Fitting a nanobody to a peptidase S24/S26 domain

The surface covered by this nanobody belongs to a peptidase S24/S26A/S26B/S26C domain-containing protein from Actinomycetes. It includes a tryptophan on a helix, polar and charged side chains on strands and loops, and a group of leucines and alanines. All structures and binding effects described here are computed, and none has been measured.

The target, possibly one domain of the full protein: MARRRLIRVEVSGESMLPALRPGDWLLVLAGGRVAPGDIVVAGHPREPGRLIVKRAAHRSGDGWWLESDNQRAAGRQDSWDFDAVPDRLVRGRVVARYRPLARAGLLRRG

The starting nanobody: QVQLVESGGGLVQAGGSLRLSCAASGFTFSIYQTHWYRQAPGKEREWVAAIFWGGGRTHYADSVKGRFTISRDNAKNTVYLQMNSLKPEDTAVYYCNVKVILSPYERKDYWGQGTQVTVSS

Structure prediction before any mutation:
């Protein structure tokens, strides 16, 4: 049974606009199942240690096709650039934004 | 109003080909990825193919890879699905889909009405 853990991540960049803005702080649930439409945190497949925040579009092989909400963001990289992300690199799904307070709230599947 | 209209479906013998079209209106088509899905009777809707908003990049389900080709013409606001080497298991209603994500709480899926593809043995 996978152990559930909460991880805190700060959003940098504009690839998830308008849903997530730079400077948002997110609660990420590790150890749970990921479904299409979830926002996930994953390791970048070509840059070890770099975290990315993307939307899980659909299963592809043994991983997920991850997409940016804002396809026109400068410097954007997602599965259109690096193909599907294997399950071992997916850290968890975003369940909430808790900062800033004005935009705080639960984040659910669309 | 956002509209997606599929066309080009029909009855074809196994091994044959069909070309589906998805005509889009009422939104800025050229900035959204477009997907094809299909749904056979009694089965869940399944993803088939996708194309990057700028064209040139494509992605396919394993079951259709090598047989289907997705393309787009942004000047005509249209996406195509060229289906070759059709098999009876390709029989389904085919839908085009555009996903507009407005916020973590708002996701708007726009679907066409579907076009029936029937592949006889």
């Amino acid at each position: 049974m996978a152990r559930r853990r909460l991880i805190r991540v700060e959003v940098s960049g504009e690839s998830m606009l308008p849903a997530l803005r730079p400077g948002d702080w997110l609660l990420v649930l590790a150890g749970g199942r990921v479904a299409p439409g979830d926002i996930v945190v994953a390791g970048h497949p070509r840059e070890p240690g770099r975290l990315i925040v993307k939307r899980a579009a659909h299963r592809s092989g043994d991983g997920w096709w991850l997409e940016s909400d804002n396809q026109r963001a400068a410097g954007r990289q997602d599965s259109w650039d690096f193909d599907a992300v294997p399950d071992r690199l997916v850290r968890g799904r975003v369940v909430a934004r808790y900062r800033p307070l004005a935009r705080a709230g639960l984040l659910r599947r669309g | 109003q956002v509209q997606l209209v599929e066309s080009g479906g029909g009855l074809v013998q196994a091994g044959g080909s069909l070309r589906l079209s998805c005509a889009a209106s009422g939104f800025t088509f050229s900035i959204y990825q477009t997907h094809w899905y299909r749904q056979a009777p009694g089965k869940e809707r399944e993803w088939v193919a996708a194309i990057f908003w700028g064209g040139g990049r494509t992605h396919y389900a394993d079951s259709v890879k090598g047989r289907f080709t997705i393309s787009r013409d942004n000047a005509k606001n249209t996406v195509y699905l060229q289906m070759n080497s059709l098999k009876p298991e390709d029989t389904a209603v085919y839908y085009c889909n555009v996903k507009v994500i407005l916020s973590p709480y708002e996701r708007k899926d726009y679907w066409g009405q579907g076009t029936q593809v029937t592949v006889s043995s």

Numbering runs sequentially along each chain and follows no antibody scheme. At the start, the binder's Q33 in CDR1 and A50, F52, R57 and H59 in CDR2 surround the target's W80. CDR3, the third binding loop, reaches the target's A19, R55, D69 and C-terminal stretch. Each mutant is made from the best design so far, called the running best, and compared with it.

The first replacement, F52W, enlarges a binder ring that rests against the target's W80. Predicted binding after F52W is essentially unchanged, so the starting design stays. The tryptophan still meets W80, while CDR3 loses some contact with the target's A19 and L107. A larger ring apparently adds little to what phenylalanine supplies.

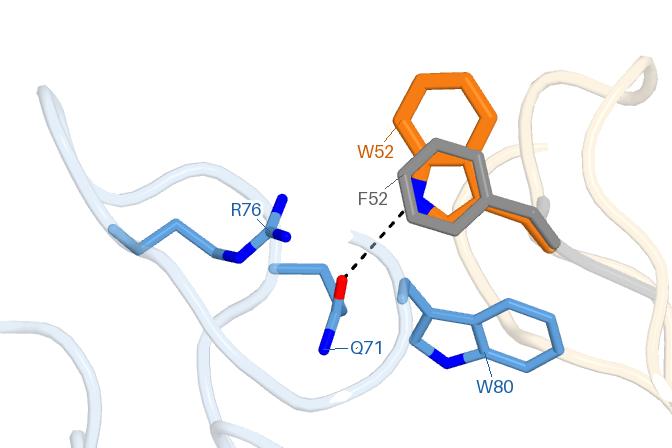
F52W beside the target's Q71, R76 and W80, with the old side chain gray, the new one orange and target residues blue. Dashes in these pictures mark polar contacts in a single prediction; the text follows the consensus of the predictions, so the two can differ.

Y105V puts a small branched side chain in place of a CDR3 tyrosine that lies against the target's L106 and L107. Against the running best, the mutant roughly ties on predicted affinity and is not kept. Its position on the target is uncertain, so the contacts cannot explain the tie.

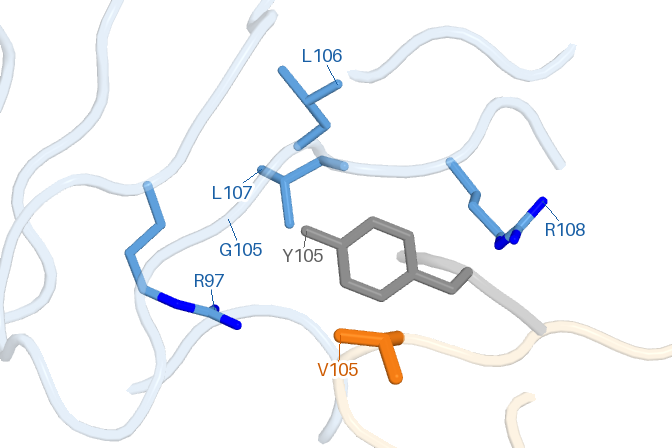
Y105V near the target's R97, G105, L106 and L107.

F52I/Y105D removes both the binder's ring beside the target's W80 and its ring beside the target's L106 and L107. For modelled binding, the pair is harmful, and it is dropped. No reliable complex emerges. Losing aromatic contact or bringing a negative charge near leucines could each be costly, but the effects cannot be separated.

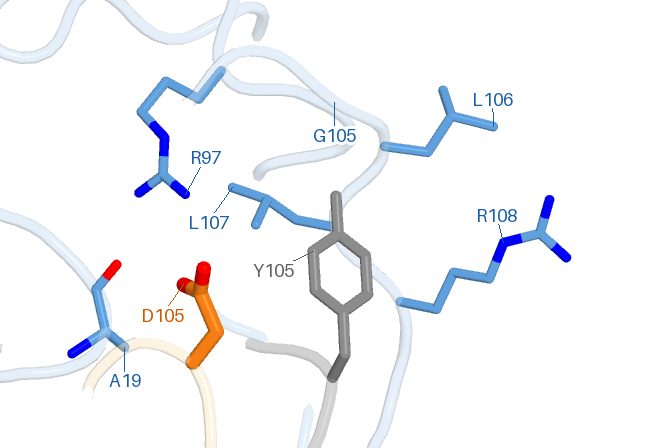
Y105D laid onto the earlier design's pose, near the target's A19, R97, L106 and L107.

L102G strips the side chain from a CDR3 residue that only grazes the target's P18. According to the prediction, this mutant binds about as well as the running best, which stays in place. Glycine makes no steady target contact, and the binder's Y105 gains one with the target's R103. The leucine seems to contribute little in this version of the loop.

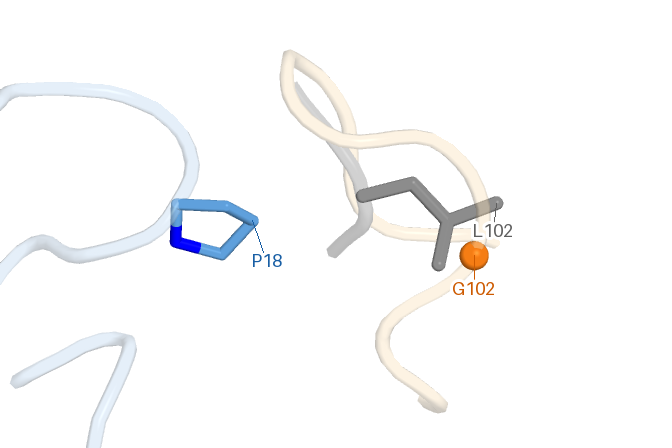
L102G beside the target's P18.

P104F replaces a CDR3 proline that touches the target's A19 and L107. With the running best as the baseline, P104F greatly raises predicted affinity and is carried forward. The phenylalanine lies among the target's L20, A96, R97 and L107, although the binder's I31 and Y105 let go of the target's R72 and L107, respectively. The ring probably fills a largely nonpolar hollow that proline is too small to occupy, and removing proline may also let the loop settle differently.

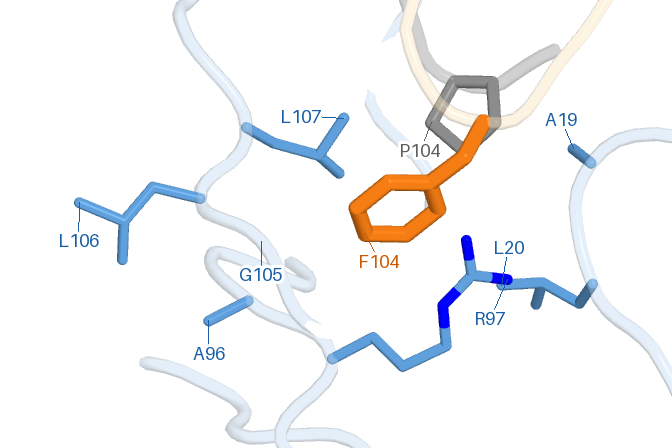
P104F among the target's A19, L20, A96, R97 and L107.

F104Y adds a hydroxyl to that ring, where it meets the target's L20, A96, R97 and L107. The computed verdict is reduced binding, so phenylalanine stays. The binder shifts, and the tyrosine touches the target's L17 instead. The binder's I101 loses its contacts, while its Q33 gains a hydrogen bond to the target's Q71 and its R107 a salt bridge to the target's D69. A hydroxyl is costly to bury without a partner, which may be why the ring leaves the hollow.

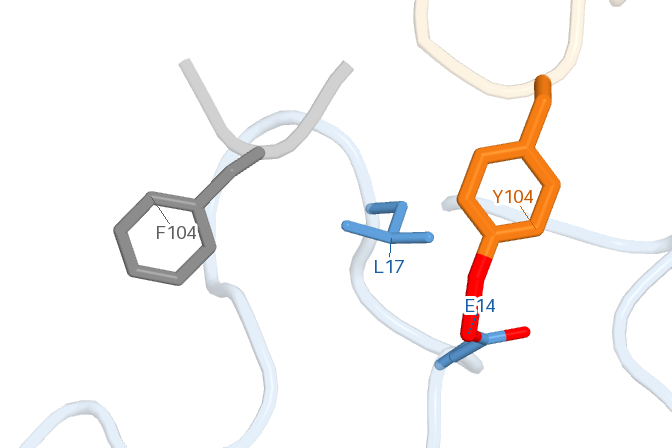
F104Y with the old binder laid onto the new pose, near the target's E14 and L17.

A50P changes a small CDR2 residue tucked against the target's W80. Predicted binding after this replacement is sharply reduced, and alanine is retained. The mutant cannot be placed on the target with confidence. Proline restricts the backbone and lacks an amide hydrogen, so it plausibly distorts the binder strand facing W80.

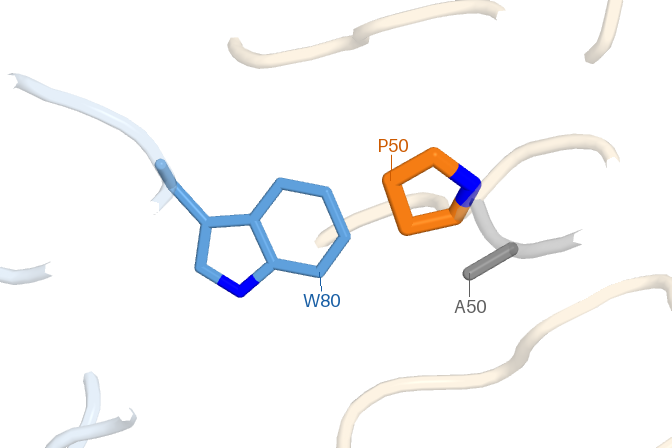
A50P beside the target's W80.

W53F/S103L shrinks a CDR2 ring that contacts the target's Q71 and enlarges a CDR3 serine that brushes the target's P18 and A19. Against the running best, the mutant loses heavily on predicted affinity and is discarded. It has no dependable bound structure. Leucine might crowd the loop next to the binder's F104, but neither replacement is tested alone.

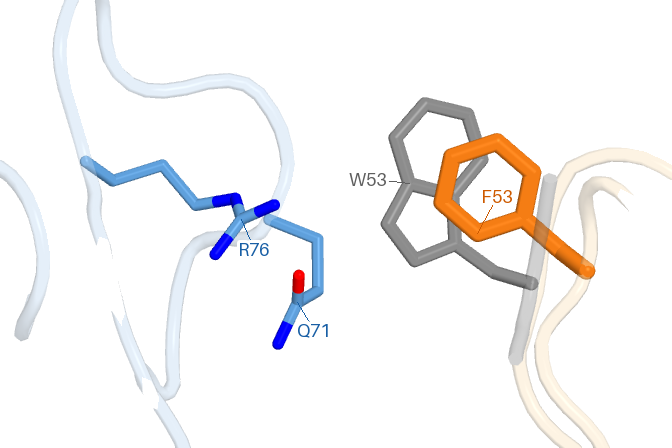
W53F near the target's Q71 and R76.

H35S/Y105R alters two loops. The binder's H35 in CDR1 lightly touches the target's H58 and E67, while its Y105 now lies against the target's G105 and hydrogen-bonds to the backbone of the target's A104. For predicted binding, the combination is very harmful and is not kept. How it would dock is unclear. Serine may leave a gap, or arginine may be repelled by the target's nearby arginines, and either could account for the loss.

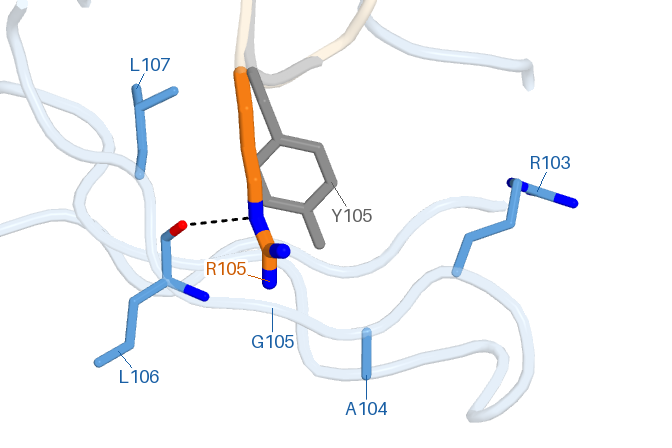
Y105R alongside the target's R103, A104, G105, L106 and L107.

I51Y introduces a large ring at a CDR2 position that has only glancing contact with the target's W80. According to the prediction, the mutant binds far worse than the running best, so isoleucine stays. There is no trustworthy complex to inspect. This side chain usually points into a nanobody's core, where tyrosine could disturb the support for the binder's A50 and F52.

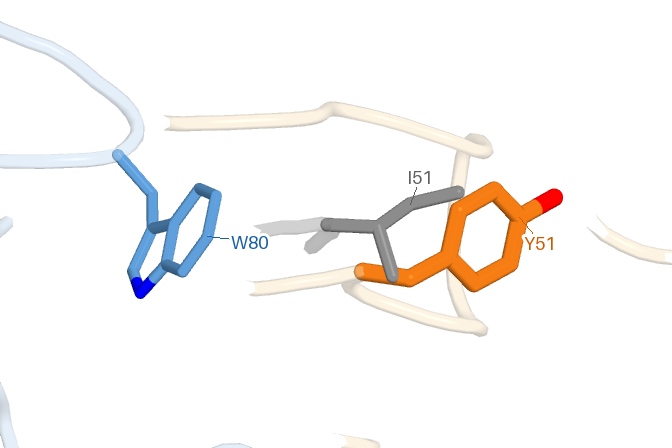
I51Y beside the target's W80.

R107G removes a CDR3 arginine whose positive charge sits close to that of the target's R55. With the running best as the baseline, R107G greatly lowers expected affinity and is set aside. The binding arrangement becomes uncertain. Any relief of repulsion is apparently outweighed, perhaps because glycine removes useful bulk and loosens the loop.

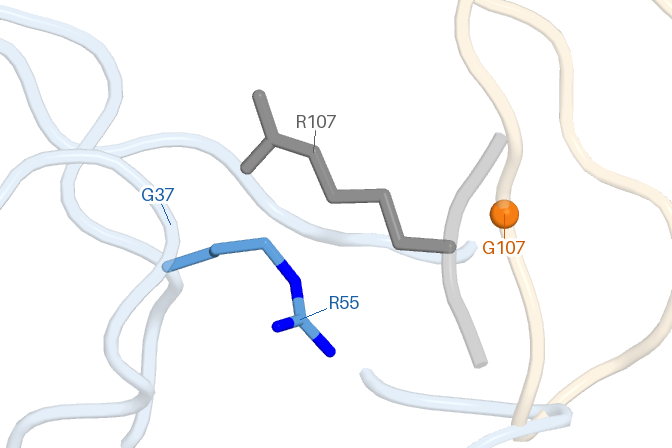
R107G laid onto the earlier design's pose, near the target's G37 and R55.

L102G now returns in a binder carrying F104, again removing a leucine that skims the target's P18. This time the predicted verdict is reduced binding, and leucine is retained. Glycine keeps a similarly faint contact with P18, so the contacts do not explain the loss. Flexibility may cost more once the loop has a phenylalanine to hold in place. A replacement that is neutral in one design need not be neutral in another.

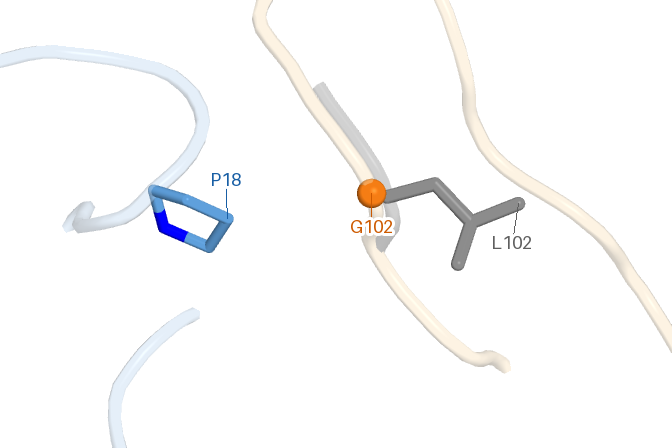
L102G in the binder carrying F104, beside the target's P18.

W53S exchanges the CDR2 tryptophan lying against the target's Q71 for a small polar residue. Modelled binding after W53S is about the same, and the running best stands. Serine scarcely reaches Q71. However, the binder's I31 regains the target's R72, and its Q33 trades contact with the target's W80 for hydrogen bonds to the target's E67 and Q71. These adjustments may make up for the missing ring.

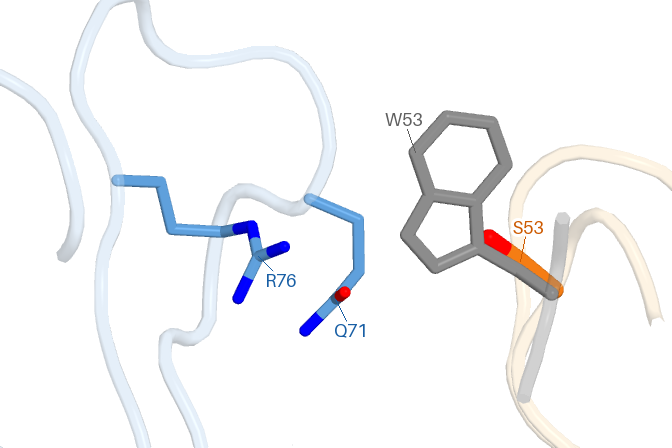
W53S near the target's Q71 and R76.

F104W/Y105I enlarges the binder's ring among the target's L20, A96, R97 and L107, and replaces the tyrosine bonded to the backbone of the target's A104. Against the running best, the mutant loses by a wide margin on computed affinity and is dropped. Tryptophan keeps the phenylalanine's partners and adds the target's V94, whereas isoleucine lacks the hydrogen bond and only brushes the target's L106 and L107. An overfilled hollow, the lost bond or both could be responsible.

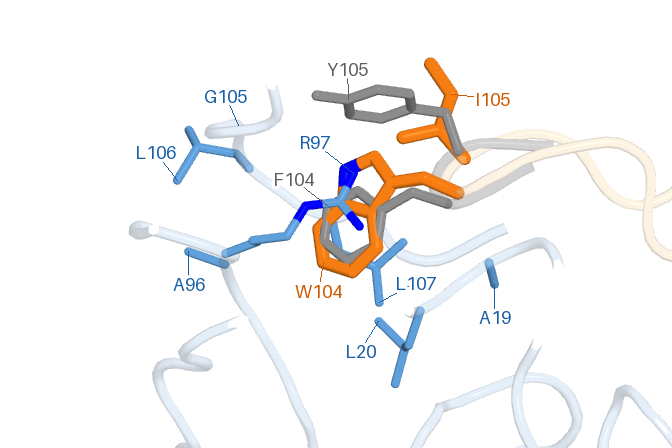
F104W/Y105I among the target's L20, A96, R97, G105, L106 and L107.

Q33N shortens a CDR1 side chain that touches the target's Q71 and W80. For predicted binding, Q33N is beneficial, and it joins P104F in the running best. Asparagine keeps the contact with W80 and gains no new partner, so the contacts offer no clear explanation. The shorter amide may simply fit beside the tryptophan with less strain.

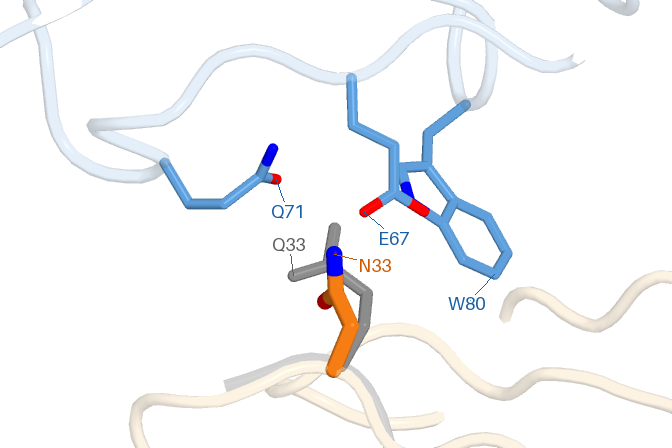
Q33N near the target's E67, Q71 and W80.

I101T/R107Y changes the CDR3 isoleucine that meets the target's P18, R55 and D69, together with the binder's arginine near that same R55. According to the prediction, the mutant binds better than the running best, and both replacements are kept. Threonine touches the target's P18, A19 and D69 and hydrogen-bonds to D69, while tyrosine rests against the target's G37 and R55. The binder's H35 also gains a hydrogen bond to the target's E67, and its K99 reaches the target's A57. A hydroxyl plausibly suits the aspartate, and tyrosine removes a like charge while keeping the bulk that glycine lacks. Neither replacement can take the credit alone.

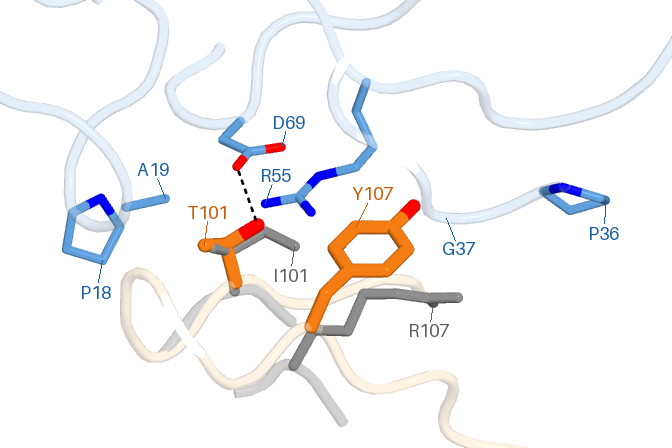
I101T/R107Y among the target's P18, A19, G37, R55 and D69.

The overall best design is Q33N/I101T/P104F/R107Y. It is predicted to bind far better than the starting nanobody, and its interface is modelled with confidence.

Its sequence: QVQLVESGGGLVQAGGSLRLSCAASGFTFSIYNTHWYRQAPGKEREWVAAIFWGGGRTHYADSVKGRFTISRDNAKNTVYLQMNSLKPEDTAVYYCNVKVTLSFYEYKDYWGQGTQVTVSS

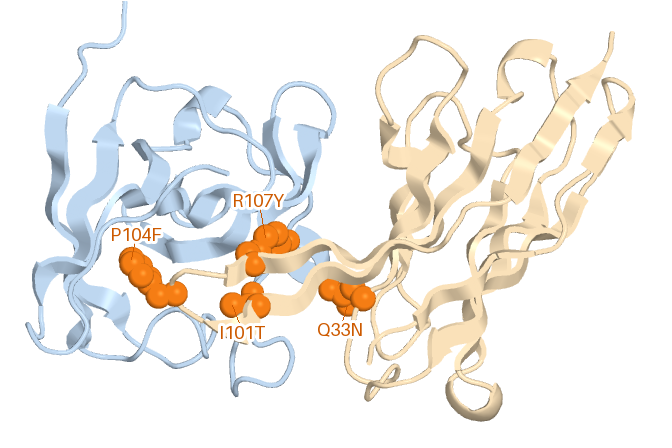
The whole final complex, with the target pale blue, the binder pale orange and the side chains of Q33N/I101T/P104F/R107Y as orange spheres.

The predictions favor a binder that both encloses the target's W80 and fills the hollow formed by the target's A19, L20, A96, R97 and L107. Phenylalanine at binder position 104 suits that hollow best among the residues tried. Around W80, the favored binder has a short amide at 33, alanine at 50 and an aromatic ring at 52, while position 53 tolerates serine. The binder's R57 bonds to the backbone of W80 and forms a salt bridge with the target's D81, its H59 bonds to the target's S60, and its framework W47 touches the target's H58, though none of these is varied.

Along the polar part of the surface, the predictions favor the binder's T101 and Y107 as a pair, offering a hydrogen bond to the target's D69 and an uncharged ring to the target's R55. They also favor keeping the binder's H35 and Y105, both hydrogen-bonded in the final model. The single replacements to avoid in the binder are proline at 50, tyrosine at 51 or 104, glycine at 107 and, once F104 is present, glycine at 102. F52I/Y105D, W53F/S103L, H35S/Y105R and F104W/Y105I are disfavored as combinations.